Sequence changes in a minibinder against dihydrofolate reductase

The target is dihydrofolate reductase: MITLIACVEMNDGIGDAEGNLLFNYPKDMQHFKSITTGKVVVMGRKTWESLPKKPLPKRKNYVLTTDTSYDAIGAKVVHDIDEILELAKSHDVYIIGGGEVYYQFMEHADKLILTHVHHIDFNARVFFPKVEVREWKLVKATKHEADDKHEHPFTFAFYERKKD

The starting binder is: DTDEQIDELERIADESRATMKELLRKHPKNKEVLALNFKWPEVANLLYQTDDFEFIKSKLREHKKEVDRLKAKLS

Modelled complex:
Amino acid sequence: MITLIACVEMNDGIGDAEGNLLFNYPKDMQHFKSITTGKVVVMGRKTWESLPKKPLPKRKNYVLTTDTSYDAIGAKVVHDIDEILELAKSHDVYIIGGGEVYYQFMEHADKLILTHVHHIDFNARVFFPKVEVREWKLVKATKHEADDKHEHPFTFAFYERKKD
Amino acid sequence: DTDEQIDELERIADESRATMKELLRKHPKNKEVLALNFKWPEVANLLYQTDDFEFIKSKLREHKKEVDRLKAKLS
Repeated sequence: MITLIACVEMNDGIGDAEGNLLFNYPKDMQHFKSITTGKVVVMGRKTWESLPKKPLPKRKNYVLTTDTSYDAIGAKVVHDIDEILELAKSHDVYIIGGGEVYYQFMEHADKLILTHVHHIDFNARVFFPKVEVREWKLVKATKHEADDKHEHPFTFAFYERKKD
Repeated sequence: DTDEQIDELERIADESRATMKELLRKHPKNKEVLALNFKWPEVANLLYQTDDFEFIKSKLREHKKEVDRLKAKLS
């Protein structure tokens, strides 16, 4: 099963011009940890390099890159999404970024877990793929108010792909 | 027909978001602009929760009317 997990602002921004995350929200970090612990996580090279602690502990870390010489200590480097698609037949696989990797896996995703930050960030330069209304159903949403550690309100949203 | 209805709903939503973005850029601390922006997630969630297109359309149009009125007021 393939799930995309991301934190998006109101124009679907996920990162700035340098590829940094737009928000550092402790409740979102705990939400991410609680969902992905014990699972497979798949990311691009820039996302791997941006991690403050790598590999992400208690998770099987995969780095997807076209660089055939790339070495990521603590992760498995893959160059073809087909290895991830095969793994997803028997494992819960979470795609954790960045923007190009989200685009590559969107058509294969069974679920989306999106944190919607209720803010428009004009520094956003990297964007999450469009969540097509005809393809996706919102099955759960939990709103959180802003507080001293979360400048803006946000919603944890769970989507499932519509089946015909 | 269903695809046309979805396309229309998305168009109304996109137009409202574009105007809201302009309002936030020009008036980032205006309380009415901020309050209206915070209503958007409730309206947007309806797009993914129901097939009652006329209900969703009426909610989207009402939100767009509020956004357009605020833009005219602040012009």

Every structure and binding outcome here comes from a computed prediction, not a measurement.

Trial 1. Set against the starting sequence, the variant with W to Y at position 40 is predicted to be a weaker binder. W40, in the binder's second helix, rests against target M10. The tyrosine variant cannot be placed reliably on the target, so there are no new contacts to explain the result. W40 stays.

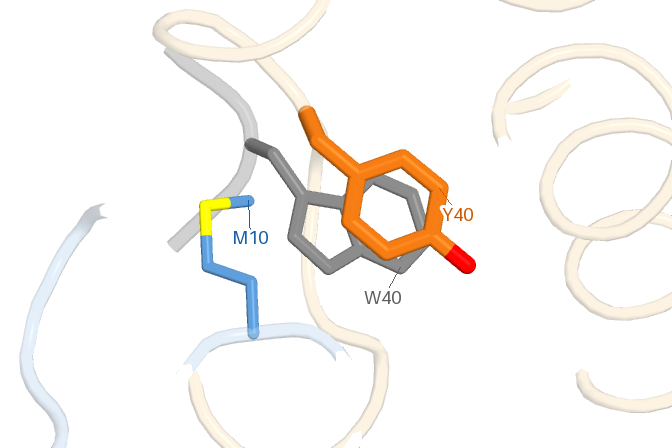
W to Y at position 40 beside target M10, with the old side chain gray, the new one orange and the target residue blue. Dashes in these pictures mark polar contacts in a single prediction; only those that persist from model to model count as bonds in the text.

Trial 2. For L to G at position 47, the predicted outcome is a loss of affinity. L47, in the second helix, only grazes target V133, and the variant has no dependable bound structure. Glycine removes the side chain and loosens helices, so the cost may lie partly in the binder's own fold.

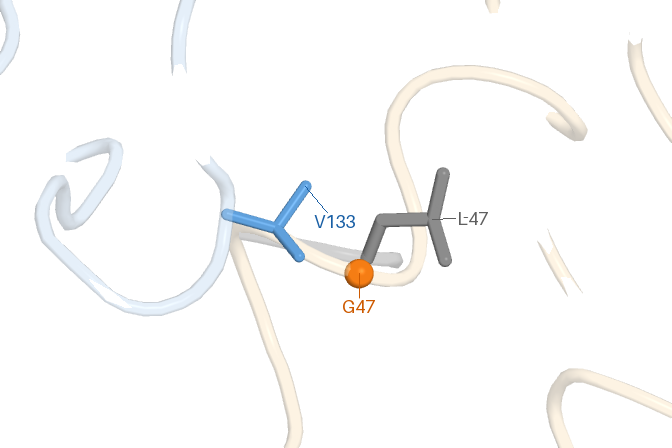
L to G at position 47, with target V133.

Trial 3. With M to L at position 20, the computed affinity holds about steady. M20, in the first helix, has no consistent contact with the target. Leucine brushes target M10 and I120, and binder K21 now meets target N11. These additions seem to matter little, and the change is not kept.

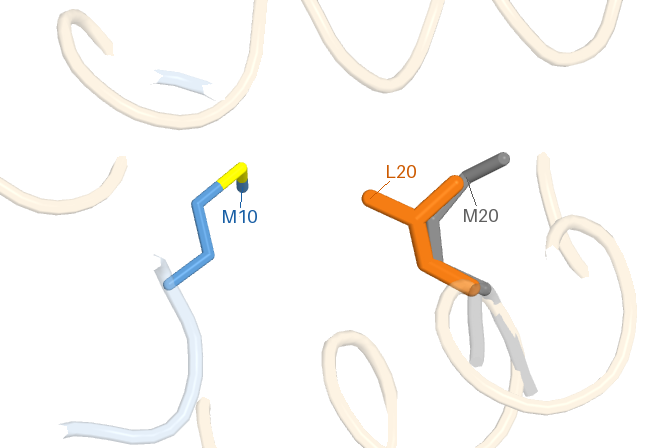
M to L at position 20, with target M10.

Trial 4. Introduce N to L at position 45 and you get a large improvement in predicted binding. In the second helix, N45 lies against target L138. Leucine keeps that contact and also reaches target H116, while binder F38 gains a backbone hydrogen bond to target H118. A nonpolar side chain probably suits the surface around L138 better than an amide, which is costly to remove from water. This variant becomes the parent sequence.

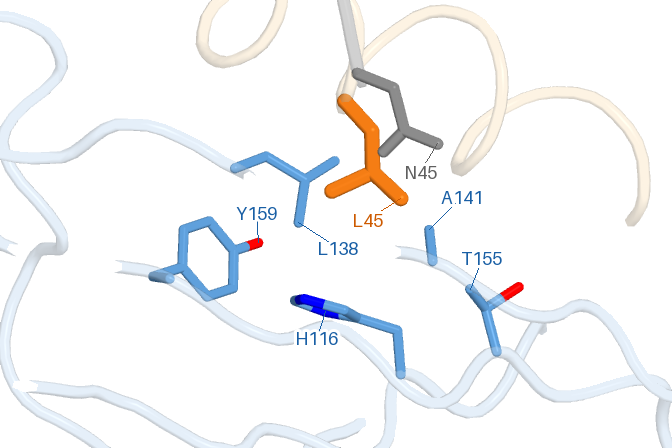
N to L at position 45, with target H116, L138, A141, T155 and Y159.

Trial 5. If the binder takes on E to N at position 10, its engagement with the target is expected to be impaired. E10, in the first helix, forms a salt bridge with target K130 and leans on target V133, though it sits near the like charge of target E132. Asparagine retains only a glancing contact with V133. Losing the bridge apparently outweighs any relief from repulsion.

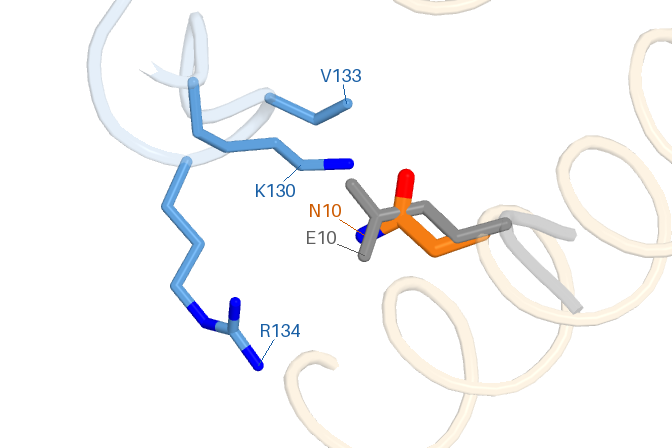
E to N at position 10, with target K130, V133 and R134.

Trial 6. The calculations indicate that E to M at position 10 disfavors complex formation. Methionine is long and nonpolar, yet it too merely skims target V133 and cannot pair with target K130. Two quite different neutral replacements suggest that the charge is what counts, and E10 stays.

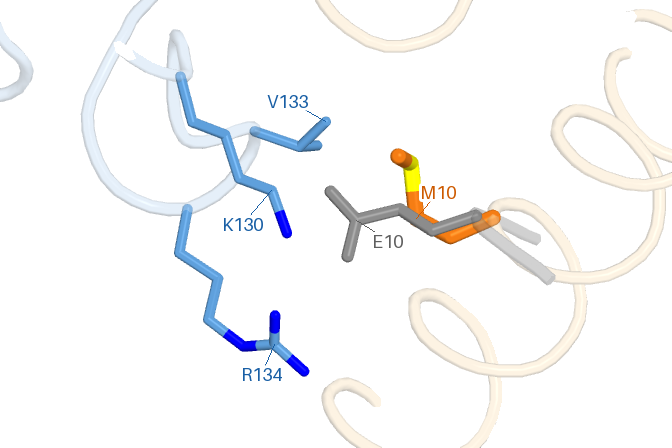
E to M at position 10, with target K130, V133 and R134.

Trial 7. Compared with the parent sequence, the variant with E to W at position 42 is a weaker predicted binder. In the parent, E42 in the second helix lies along target K143 and forms a salt bridge with it. Tryptophan touches both K143 and target A141, but the wider contact does not seem to repay the lost charge pair.

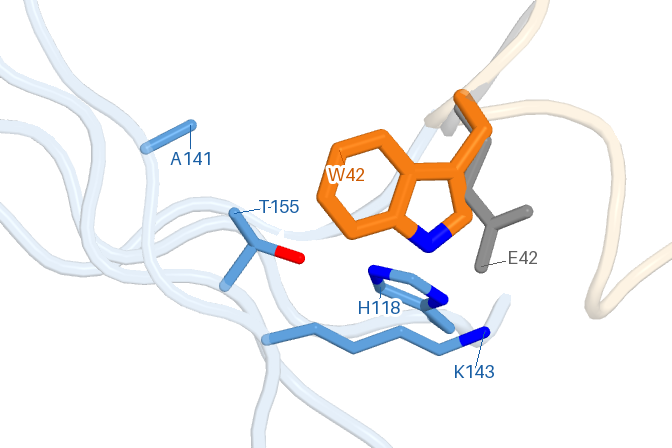
E to W at position 42, with target H118, A141, K143 and T155.

Trial 8. For E to Q at position 42, the prediction is a large loss of affinity. Glutamine has nearly the shape of glutamate and still lies against target K143, but the salt bridge is gone. Such a close substitution points to the negative charge as the important feature.

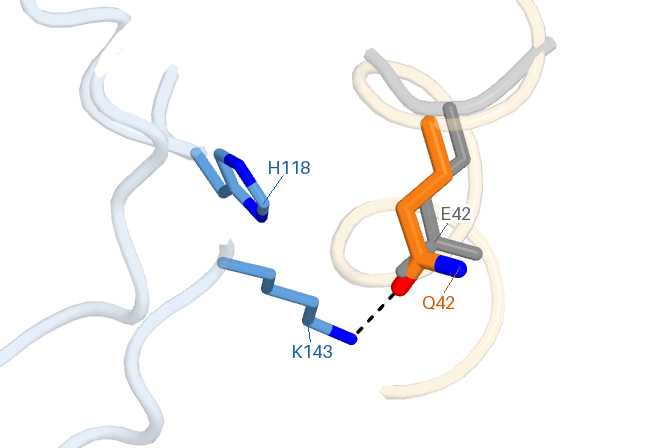
E to Q at position 42, with target H118 and K143.

Trial 9. With Y to H at position 48, the modelled affinity declines sharply. Y48, in the second helix, nestles among target V131, V133, W136, L138 and Y159 and hydrogen-bonds to the backbone of V131. Histidine bonds to the backbone of W136 instead and loses the close fit against that residue, although a backbone-to-backbone bond with L138 survives. The smaller, more polar ring probably fills this hydrophobic site less well.

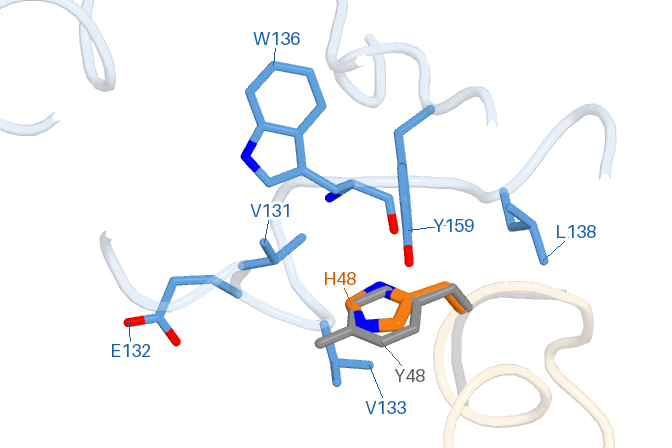
Y to H at position 48, with target V131, E132, V133, W136, L138 and Y159.

Trial 10. Introduce D to P at position 7 and you get essentially no shift in predicted binding. D7, in the first helix, forms a salt bridge with target R134, which proline scarcely reaches. Binder E10 also loses its contact with target V133. Proline usually strains a helix, so the tolerance is surprising, but binder D3 also pairs with R134 and may suffice. D7 is retained.

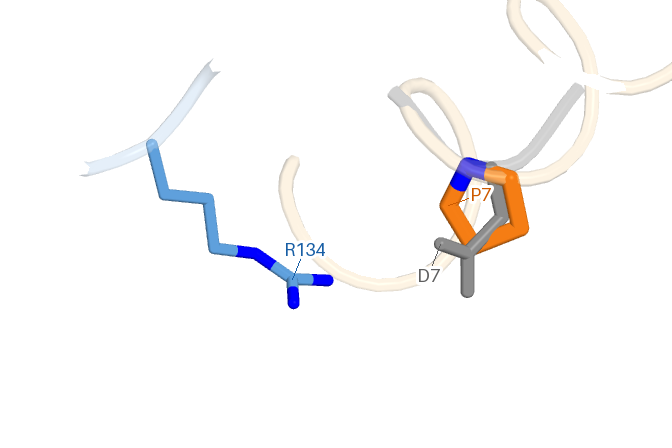
D to P at position 7, with target R134.

Trial 11. If the binder takes on D to W at position 51, its engagement is predicted to be severely impaired. D51 sits in a loop and makes only faint contact with target K162, and the variant cannot be positioned with confidence. That contact does not explain so large an effect.

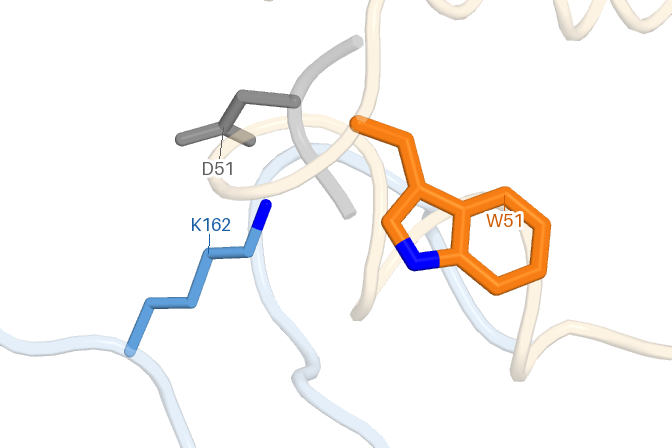
D to W at position 51, with target K162 and the variant laid onto the parent's pose.

Trial 12. The calculations indicate that E to D at position 42 strongly disfavors complex formation. Aspartate keeps the charge but is one carbon shorter, and no reliable bound arrangement emerges. One inference is that pairing with target K143 takes the reach of glutamate as well as its charge.

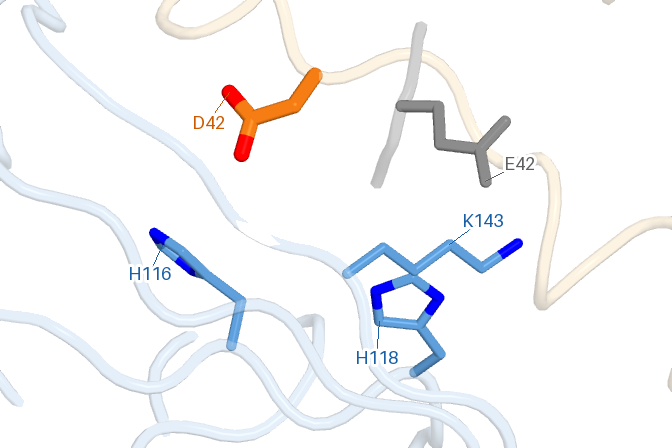
E to D at position 42, with target H116, H118 and K143 and the variant laid onto the parent's pose.

Trial 13. Set against the parent sequence, the variant with W to Y at position 40 is predicted to be a stronger binder. Both rings rest on target M10. Elsewhere, binder D3 settles against target R134, and binder E10 is no longer close to the negative charge of target E132. The same change lowers predicted affinity in trial 1, where the only difference is N45 in place of L45, so its effect appears to depend on that background. This variant becomes the parent sequence.

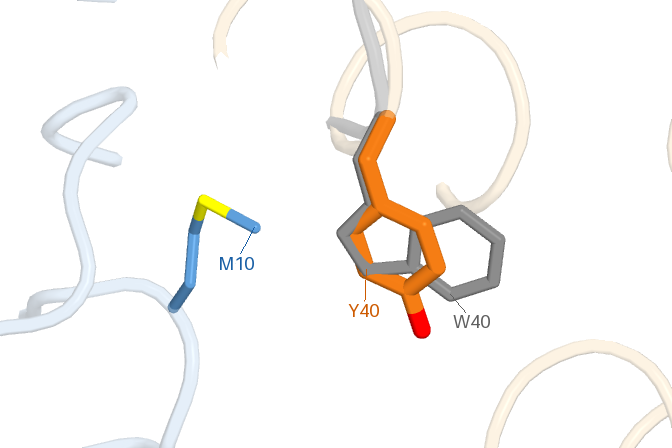
W to Y at position 40, with target M10.

Trial 14. For D to N at position 3, the predicted outcome is no real change in affinity. Near the start of the first helix, D3 lies against target R134, making a salt bridge and a backbone hydrogen bond. Asparagine gives up the bridge but still touches and hydrogen-bonds to R134, which may be enough. D3 stays.

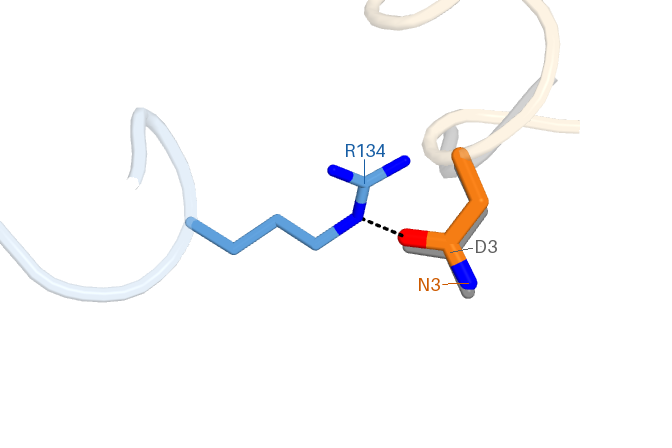
D to N at position 3, with target R134.

Trial 15. With E to Q at position 42, now alongside Y40, the computed affinity declines steeply. The parent's E42 still pairs with target K143, whereas the variant yields no trustworthy placement. As in trial 8, a neutral amide seems unable to stand in for the acid.

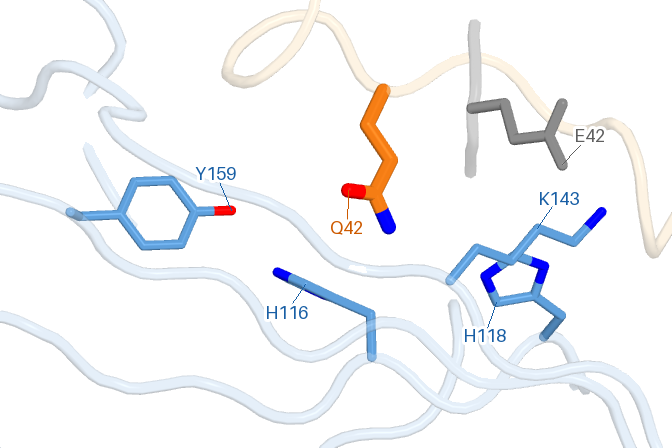
E to Q at position 42, with target H116, H118, K143 and Y159 and the variant laid onto the parent's pose.

Trial 16. Introduce L to F at position 47 and you get a large decline in predicted binding. Both side chains sit against target V133, so the contacts offer no explanation. Taken with the glycine result, this suggests a position suited to a medium-sized aliphatic residue.

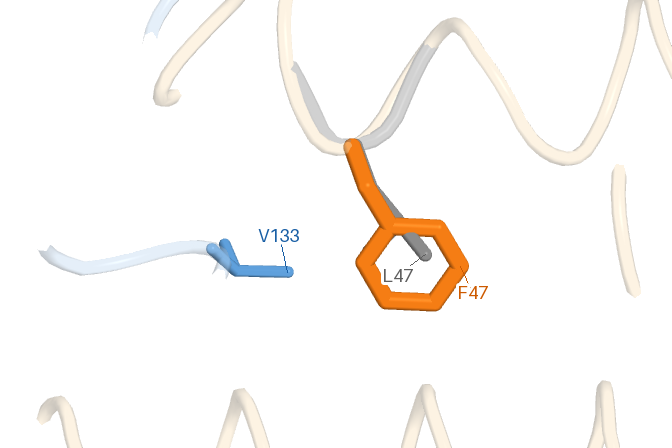
L to F at position 47, with target V133.

Trial 17. If the binder takes on N to I at position 37, its engagement is expected to be enhanced. This second-helix position touches target M10 before and after, while binder L24 loses its contact with target I120. Isoleucine probably makes a better neighbor for the nonpolar methionine than an amide does. This variant becomes the parent sequence.

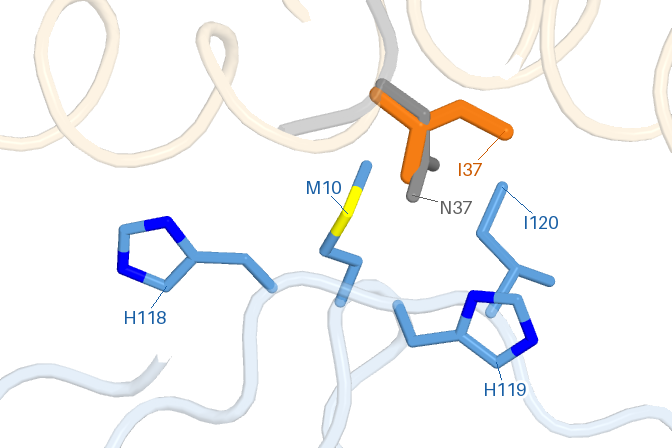
N to I at position 37, with target M10, H118, H119 and I120.

Trial 18. The calculations indicate that D to A at position 51 strongly disfavors complex formation. The light touch on target K162 disappears, binder R17 parts from target M10, and binder L47 parts from target V133. Since a small and a bulky replacement both fare badly, aspartate may help shape the loop or offer a useful negative charge.

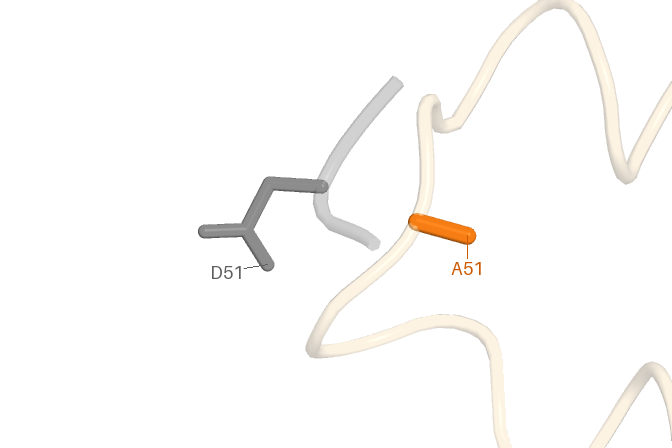
D to A at position 51, with the parent laid onto the variant's pose and no target residue close enough to draw.

Trial 19. Compared with the parent sequence, the variant with F to D at position 38 is predicted to be a roughly equivalent binder. F38, in the second helix, lies against target H118 and P153. Aspartate keeps the P153 contact and the backbone bond to H118, adding another hydrogen bond to H118 and a salt bridge with target K143, but it sits near the like charge of target E145. Binder M20 gains contact with target M10 as binder R17 loses it, binder E42 fits less closely against K143, and binder E10 again nears target E132. Gains and losses seem to cancel, and F38 stays.

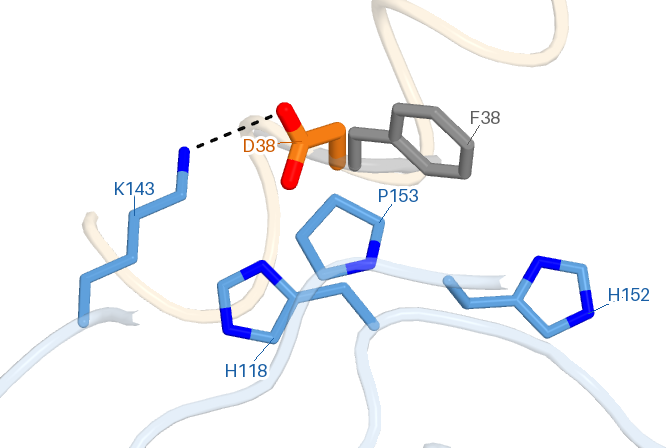
F to D at position 38, with target H118, K143, H152 and P153.

The best design carries N to I at position 37, W to Y at position 40 and N to L at position 45. It is predicted to bind far better than the start, and its interface is modelled with confidence.

Its sequence is: DTDEQIDELERIADESRATMKELLRKHPKNKEVLALIFKYPEVALLLYQTDDFEFIKSKLREHKKEVDRLKAKLS

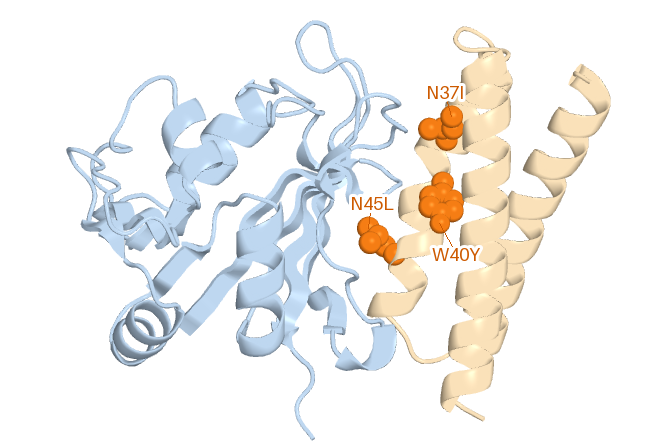
The whole final complex, with the target pale blue, the binder pale orange and the side chains that differ from the start as orange spheres.

Against this target, the predictions favor a second helix with well-fitted hydrophobic side chains: leucine at 45 against target H116 and L138, isoleucine at 37 against target M10, and leucine at 47 beside target V133. Tyrosine is preferred at 48, where it fills the site between target V131 and Y159 and bonds to the target backbone, and also at 40 once L45 is present. Around this core, the predictions favor glutamate at 42 for target K143, glutamate at 10 for target K130, and aspartate at 51, whose role is less clear.

Binder positions 3, 7, 20 and 38 each tolerate the one change tried. What the predictions advise against is neutralizing the acids at 10, 42 or 51, shortening E42, shrinking Y48 to histidine, or putting glycine or phenylalanine at 47.